# Fitting a nanobody to a MerR-family regulator

The target, a MerR-family transcriptional regulator from Actinomycetes, offers a mostly helical site where nonpolar side chains lie among arginines and acidic residues. A binder has to cover the greasy surfaces while accommodating both kinds of charge.

Target sequence: MPDAANFDDVDYPTYTTGQVARMLTVQQAFLRSLDAADIITPQRSPGGHRRYSRRQVTLIVRLREQLDEGHTLAAAVRITDLQDQLEQAHTEISRLRNQPRQ

Starting nanobody (VHH): QVQLVESGGGLVQAGGSLRLSCAASGSDSIVVTLGWYRQAPGKQREVVATSTDRGYINYADSVKGRFTISRDNDKNTVDLQMNNLKPEDTADYYCRAFALLPNEIMEYYWGQGTQVTVSS

Computed backbone of the complex, before any changes:
Amino acid sequence: MPDAANFDDVDYPTYTTGQVARMLTVQQAFLRSLDAADIITPQRSPGGHRRYSRRQVTLIVRLREQLDEGHTLAAAVRITDLQDQLEQAHTEISRLRNQPRQ
Amino acid sequence: QVQLVESGGGLVQAGGSLRLSCAASGSDSIVVTLGWYRQAPGKQREVVATSTDRGYINYADSVKGRFTISRDNDKNTVDLQMNNLKPEDTADYYCRAFALLPNEIMEYYWGQGTQVTVSS
């Protein structure tokens, strides 16, 4: 179990590489390759071990889903980035539409 | 929201069997890990068995060889076949999912639990 005091923080570096690999059924080599390519760069513990946040695990799942559809890693990264940009745009549109008129 | 519904608990004699079932529901969710935890009175909740959507299965040492987890990805269900039950298996059994909803962050979801009582 992650530390309960930090569990609500989606950016808290909680999961080891082994934990992520088991939870998501991905190879540790795949996770290390994402780090080496600066696609997902987890924080390091004082002992030098990778620690992934829930936000990073989320992105790994999203990449896994695109790869399972047959996309290359480069395409998967671009698709998830475009999805994020679209969601940001939708959120901003909603914010502007909800502004009171003065 | 991912909703989990457990069933199959009850009272059974030592050496007997029970089958627990859990159904996970949630519009457009990706349920990655689905599994069973248990909590006996006065004890911490512990993992029993888990299954990923890619077929990786893990068992607690105390249940290996006696319990079998099976998962149906199409129905998002997970079953736990419990054989050769012992009094120490008496607990509330909880289904847990590690799942992703659209435009959200991965989260843990819990069922309400089902009671298993093994009498000697």
């Amino acid at each position: 179990m992650p530390d309960a005091a930090n569990f609500d923080d989606v950016d808290y570096p909680t999961y080891t590489t082994g934990q992520v690999a088991r939870m998501l059924t991905v190879q540790q080599a795949f996770l290390r390759s994402l780090d080496a390519a600066d696609i997902i760069t987890p924080q390091r513990s004082p002992g030098g071990h990778r620690r992934y946040s829930r936000r990073q695990v989320t992105l790994i799942v999203r990449l896994r889903e695109q790869l399972d559809e047959g996309h290359t890693l480069a395409a998967a990264v671009r698709i998830t980035d475009l999805q994020d940009q679209l969601e940001q745009a939708h959120t901003e549109i909603s914010r502007l539409r909800n502004q009171p008129r003065q | 929201q991912v909703q989990l519904v457990e069933s199959g608990g009850g009272l059974v004699q030592a050496g007997g069997s029970l089958r627990l079932s859990c159904a996970a529901s949630g519009s457009d969710s990706i349920v990655v890990t689905l599994g069973w935890y248990r909590q006996a009175p006065g004890k911490q909740r512990e993992v029993v068995a888990t299954s990923t959507d890619r077929g990786y299965i893990n068992y607690a040492d105390s249940v290996k060889g006696r319990f079998t987890i099976s998962r149906d990805n199409d129905k998002n269900t997970v079953d736990l076949q419990m054989n050769n039950l012992k009094p120490e298996d008496t607990a509330d059994y909880y289904c847990r999912a590690f799942a992703l909803l659209p435009n959200e962050i991965m989260e843990y979801y819990w069922g309400q639990g089902t009671q298993v009582t093994v009498s000697s």

The structures and binding effects here are a model's predictions, and none has been measured. Numbering runs sequentially along each chain, without an antibody scheme. Each mutation is made in the binder and judged against the working design, the best one so far.

## 1. V to P at position 32

In CDR1, V32 rests against target L24 and V61. Does proline give better predicted affinity than the starting design has?

No, far poorer, and no reliable binding mode emerges. Proline restricts the backbone and lacks an amide hydrogen, so it may distort the loop at this nonpolar patch.

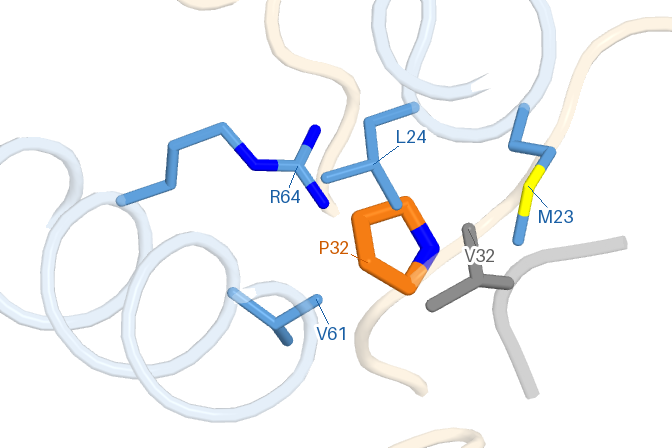
V to P at position 32 near target M23, L24, V61 and R64, with the old side chain gray, the new one orange and target residues blue. Throughout, dashed lines are the polar contacts of just the one model drawn; only those that persist from model to model count as bonds in the text.

## 2. R to E at position 54

Binder R54, in CDR2, hydrogen-bonds to the backbone of target T25, lies against T25 and the like-charged R64, and forms a salt bridge with D68. What is glutamate likely to do to binding?

It is predicted to diminish it greatly, leaving the binder's placement uncertain. Glutamate cannot donate that hydrogen bond and would probably repel D68.

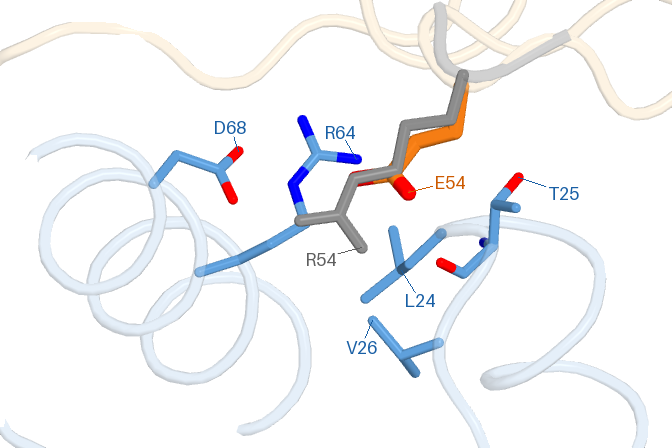
R to E at position 54, overlaid on the earlier pose, with target T25, R64 and D68.

## 3. I to N at position 30

I30, in CDR1, leans on target E65. Does asparagine help, hurt or make no difference?

It hurts predicted binding. N30 hydrogen-bonds to E65, and binder D53 is no longer close to that like charge. Both sound favorable, but they may not repay the lost nonpolar contact and the cost of stripping water from an amide.

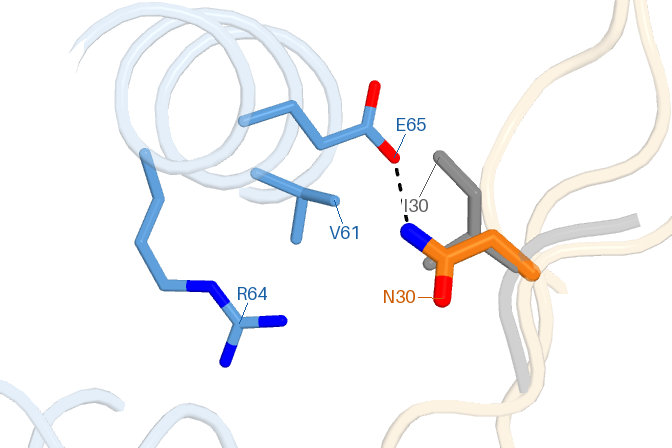
I to N at position 30, with target V61, R64 and E65.

## 4. F to L at position 98

F98, in CDR3, covers target M23 and V57. Does the leucine mutant show enhanced affinity in the model?

No, sharply diminished, with no dependable pose. Leucine is also hydrophobic, but probably cannot fill the space as the broad ring does.

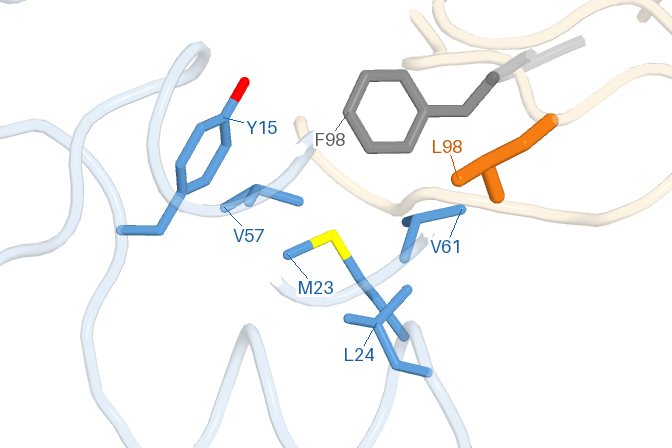
F to L at position 98, with target Y15, M23 and V57.

## 5. E to H at position 104

E104, in CDR3, only grazes target T58. Does histidine give better predicted affinity than the working design has?

No, poorer. H104 settles against target R62 and Q83, while binder L100 shifts from T58 to V61 and R62, and binder I105 loses target V10 and R54. The new contacts seem to cost the loop its original seating.

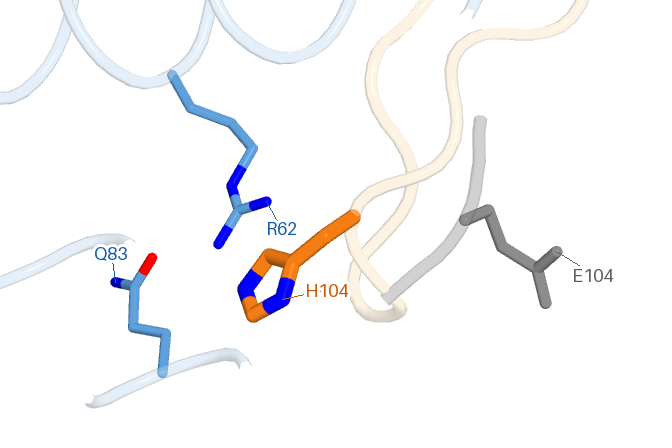
E to H at position 104, with target R62 and Q83.

## 6. L to Y at position 100

L100, in CDR3, sits against target T58. What is tyrosine likely to do to binding?

It is expected to weaken it severely, and the model finds no convincing complex. The larger, rigid ring may not fit against this helix.

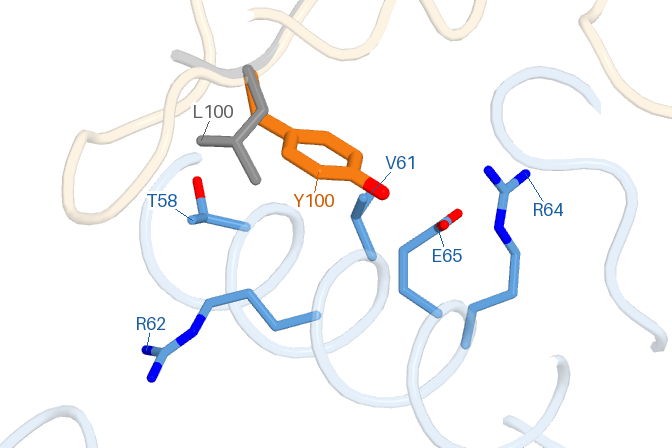
L to Y at position 100, overlaid on the earlier pose, with target T58, V61 and R62.

## 7. R to K at position 54

Binder R54 links the target's T25 backbone to D68, alongside R64. Is lysine helpful, harmful or neutral?

Very harmful, by prediction. K54 keeps the salt bridge and the packing but loses the backbone hydrogen bond, and binder L100 leaves target T58. Charge alone appears insufficient: arginine's branched tip can reach partners that lysine's amine may not.

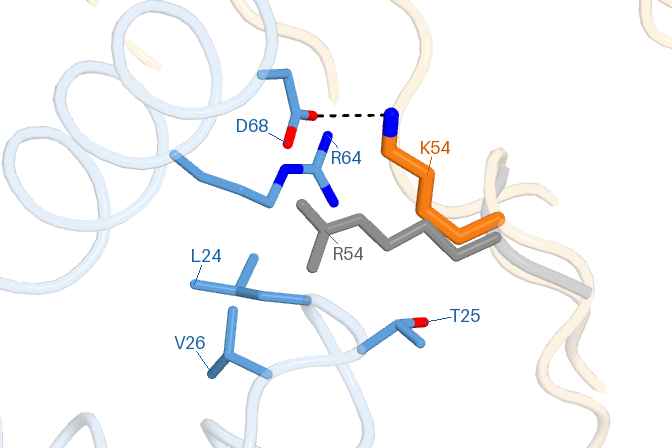
R to K at position 54, with target T25, R64 and D68.

## 8. M to L at position 106

M106, in CDR3, nestles against target V57, T58 and V61, and its backbone hydrogen-bonds to target R54 and T58. Does the leucine mutant show enhanced predicted affinity?

No, comparable, so methionine stays. L106 keeps the backbone bonds but misses V61, and binder F98 loses target V57. In this setting, the retained bonds may offset the thinner packing.

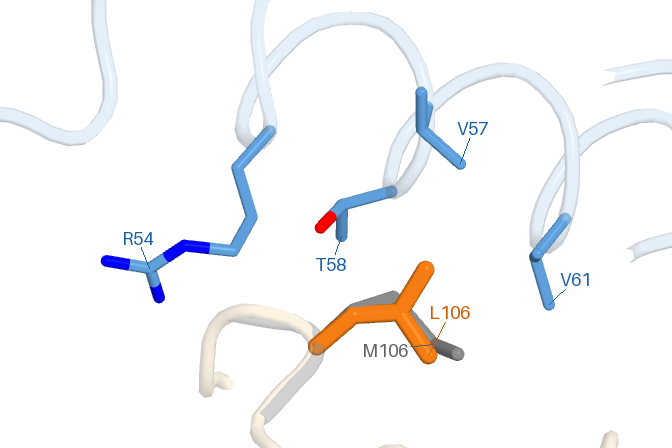
M to L at position 106, with target R54, V57, T58 and V61.

## 9. M to F at position 106

M106 lies along target V57, T58 and V61. Does phenylalanine improve on the working design's predicted affinity?

No, it is much poorer, and the binder cannot be placed with confidence. A stiff ring probably crowds a space that flexible methionine can follow.

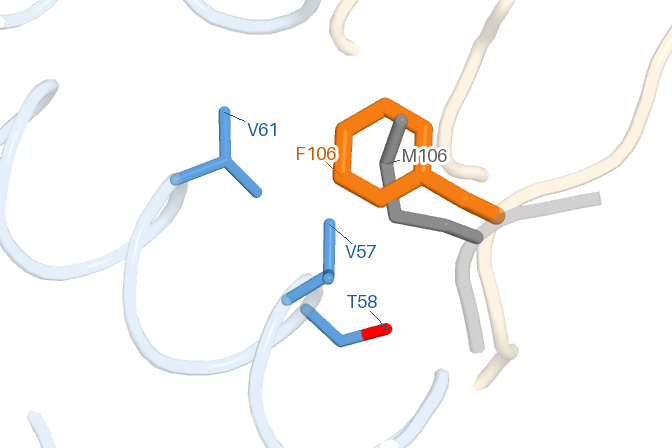
M to F at position 106, with target V57, T58 and V61.

## 10. E to K at position 104

E104 makes only glancing contact with target T58. What is lysine likely to do to binding?

It is predicted to enhance it, and this mutant becomes the working design. K104 also just brushes T58, so contacts do not explain the gain. Longer-range electrostatics or loop shape may contribute, though histidine's result suggests that removing the acid is not enough.

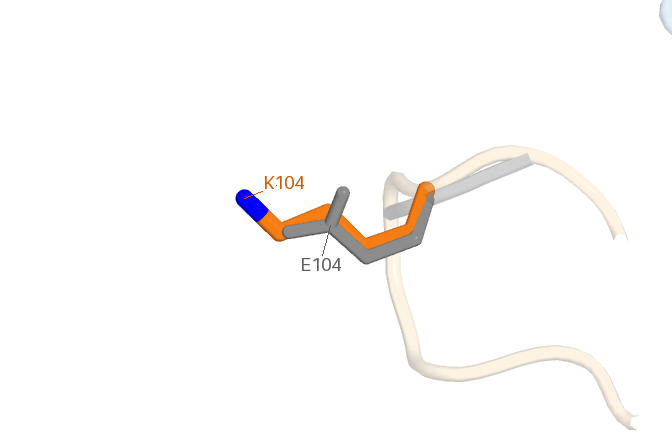
E to K at position 104, with no target residue near enough to draw.

## 11. M to L at position 106

With K104 in place, M106 still touches target V57, T58 and V61 and makes backbone bonds to target R54 and T58. Does leucine now help, hurt or change nothing?

It hurts badly in the prediction. L106 loses V61 and the bond to target R54, while binder Y56 loses target T25. Leucine's shorter reach may leave the loop less securely seated in this background.

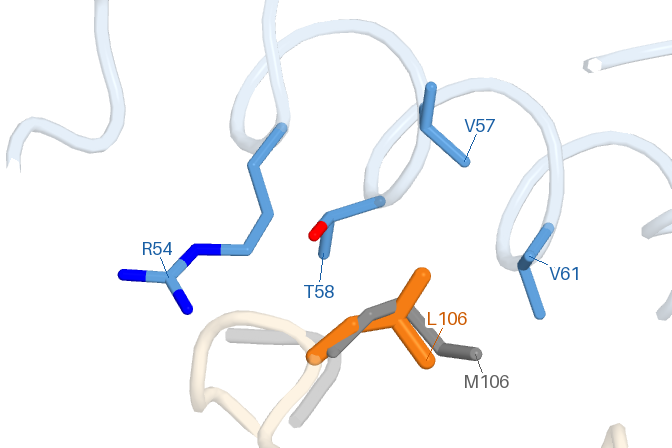
M to L at position 106, with target R54, V57, T58 and V61.

## 12. I to K at position 30

I30 rests on target E65. Does the lysine mutant show enhanced computed affinity?

No, comparable, and isoleucine remains. K30 lies against E65 without a salt bridge and comes near the positive target R64. Its long carbon chain may supply the packing that asparagine lacks.

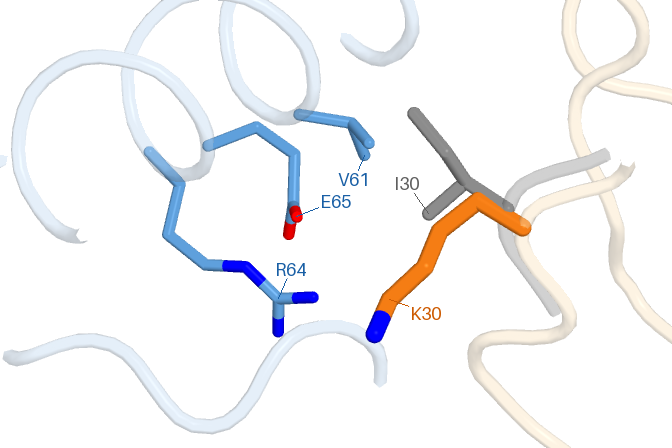
I to K at position 30, with target R64 and E65.

## 13. T to V at position 33

T33, in CDR1, hydrogen-bonds to the backbone of target M23. Does valine give better predicted affinity than the working design has?

Yes, better, and V33 is carried forward with K104. Valine trades the hydrogen bond for packing against M23, and binder Y56 loses target T25. The two side chains are similar in shape, so nonpolar contact probably suits this spot better than a hydroxyl does.

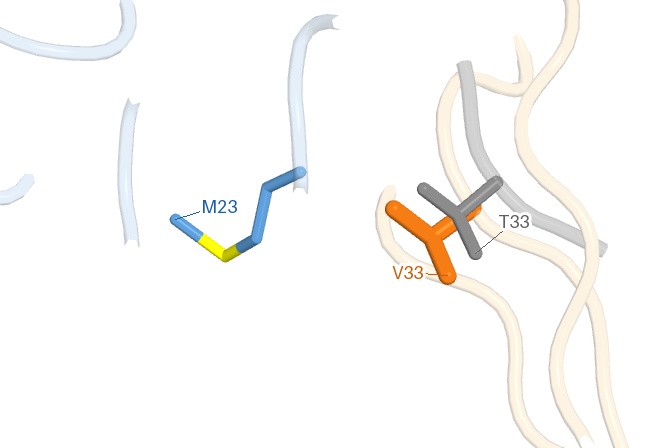
T to V at position 33, with target M23.

## 14. M to F at position 106

In the working design with V33 and K104, M106 still meets target V57, T58 and V61. What is phenylalanine likely to do here?

Predicted binding falls steeply, again without a trustworthy pose. The repeat supports the idea that the ring is too bulky.

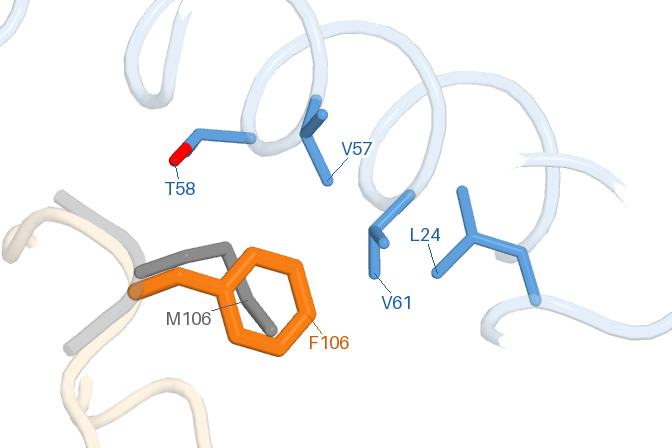
M to F at position 106, with target L24, V57, T58 and V61.

## 15. V to I at position 33

V33 sits against target M23. Is isoleucine a help, a hindrance or neutral?

Neutral in the model, so valine stays. I33 keeps the M23 contact, while binder M106 loses target V57 and binder Y108 loses its hydrogen bond to target Y15. The extra carbon seems tolerated but unrewarded.

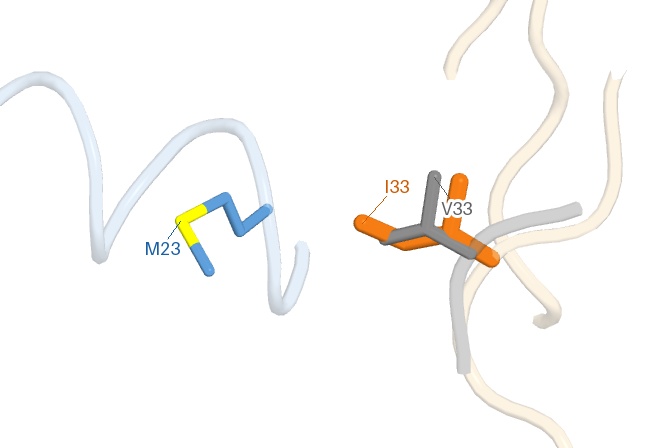
V to I at position 33, with target M23.

## 16. I to V at position 30

I30 contacts target E65. Does the valine mutant show enhanced predicted affinity?

No, comparable, and the working design is unchanged. V30 still touches E65, suggesting that a modest nonpolar surface is enough.

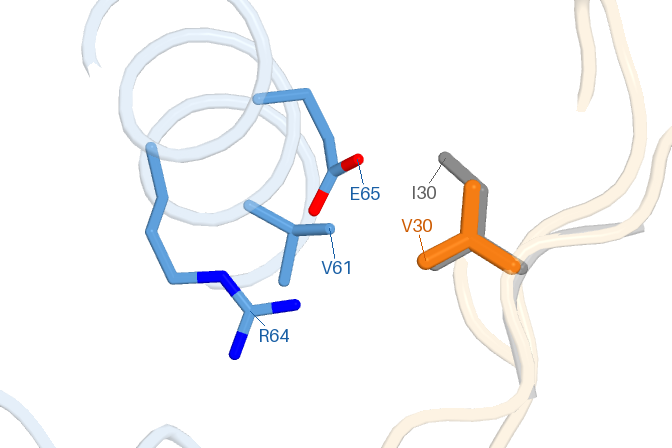
I to V at position 30, with target V61, R64 and E65.

## 17. R to E at position 54

Alongside V33 and K104, binder R54 still bonds to target D68 and the T25 backbone. Does glutamate give better predicted affinity in this setting?

No, far poorer, with no well-defined pose. The gains elsewhere apparently cannot make up for losing arginine's bonds and putting an acid near D68.

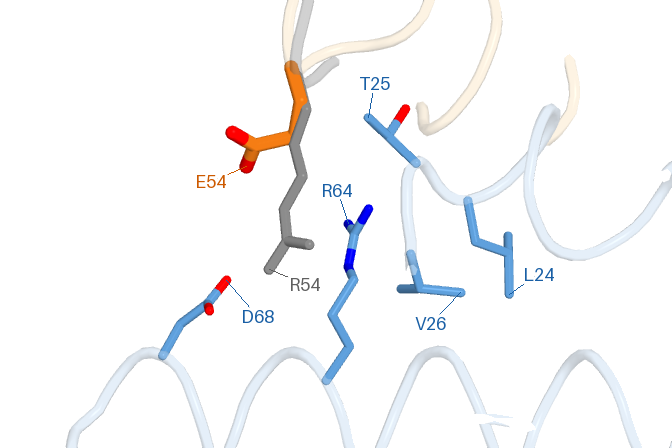
R to E at position 54, overlaid on the earlier pose, with target T25, R64 and D68.

## 18. R to D at position 54

Binder R54 reaches past target R64 to T25 and D68. What is aspartate likely to do to binding?

It is expected to diminish it drastically. The binder adopts a different pose, where D54 only skims target R55 and E87. A short acid presumably cannot supply the bonds that hold the original arrangement.

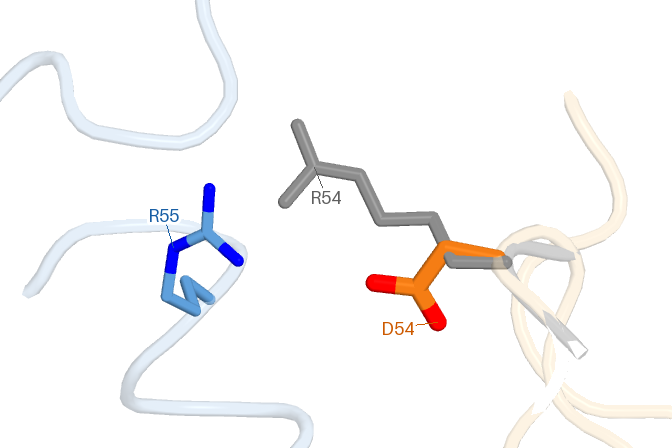
R to D at position 54, with the old binder overlaid on the new pose near target R55.

## 19. M to L at position 106

With V33 and K104 present, M106 packs against target V57, T58 and V61. Does leucine help, hurt or leave binding alone?

It hurts predicted binding. L106 keeps the backbone bonds to target R54 and T58 but misses V61, and binder F98 loses target V57. Leucine loses V61 in every background, yet its effect ranges from neutral to severe, so that contact is probably only part of the explanation.

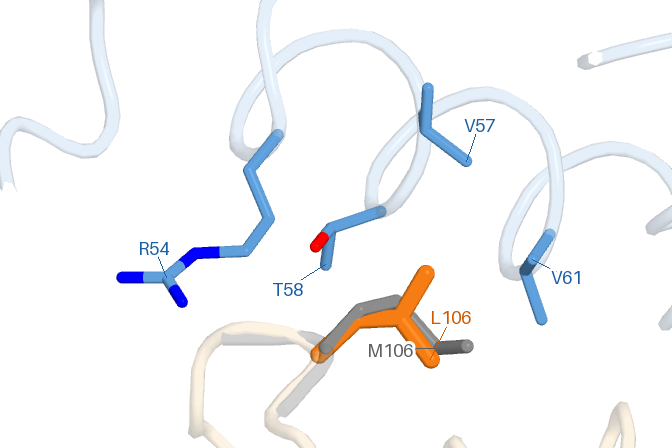
M to L at position 106, with target R54, V57, T58 and V61.

## What this target wants from a binder

The best design combines E to K at position 104 with T to V at position 33. It is predicted to bind far better than the starting nanobody, and its interface is modelled with confidence.

Final sequence: QVQLVESGGGLVQAGGSLRLSCAASGSDSIVVVLGWYRQAPGKQREVVATSTDRGYINYADSVKGRFTISRDNDKNTVDLQMNNLKPEDTADYYCRAFALLPNKIMEYYWGQGTQVTVSS

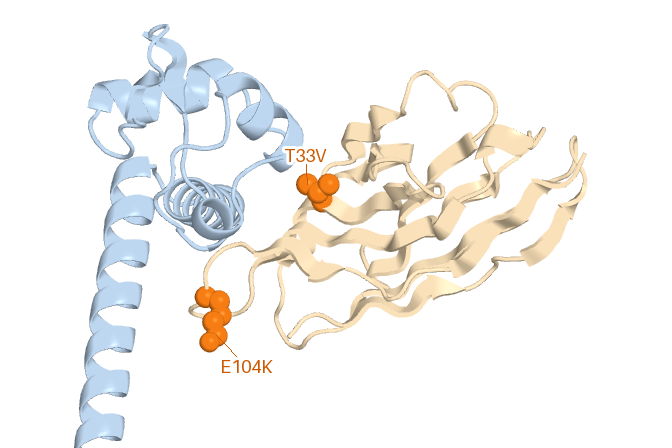
The final complex, with the target pale blue, the binder pale orange and the changed side chains as orange spheres.

The predictions favor a closely fitted nonpolar core: binder V32 on target L24 and V61, valine or isoleucine at 33 on M23, the F98 ring over M23 and V57, L100 on T58, and flexible M106 along V57, T58 and V61. They also favor arginine at binder position 54, which engages both the target's T25 backbone and D68.

At the edges, binder position 30 accepts isoleucine, valine or lysine against target E65, and lysine is preferred at 104 for reasons the contacts leave open. Salt bridges from binder D53 to target R64 and binder E107 to target R54 persist, as does the packing of binder I105, though these positions are untested.

The predictions argue against proline at 32, lysine or an acid at 54, leucine at 98 or 106, aromatic rings at 100 or 106, asparagine at 30 and histidine at 104. On this surface, a well-fitting shape appears to matter more than an extra contact or a matching charge alone.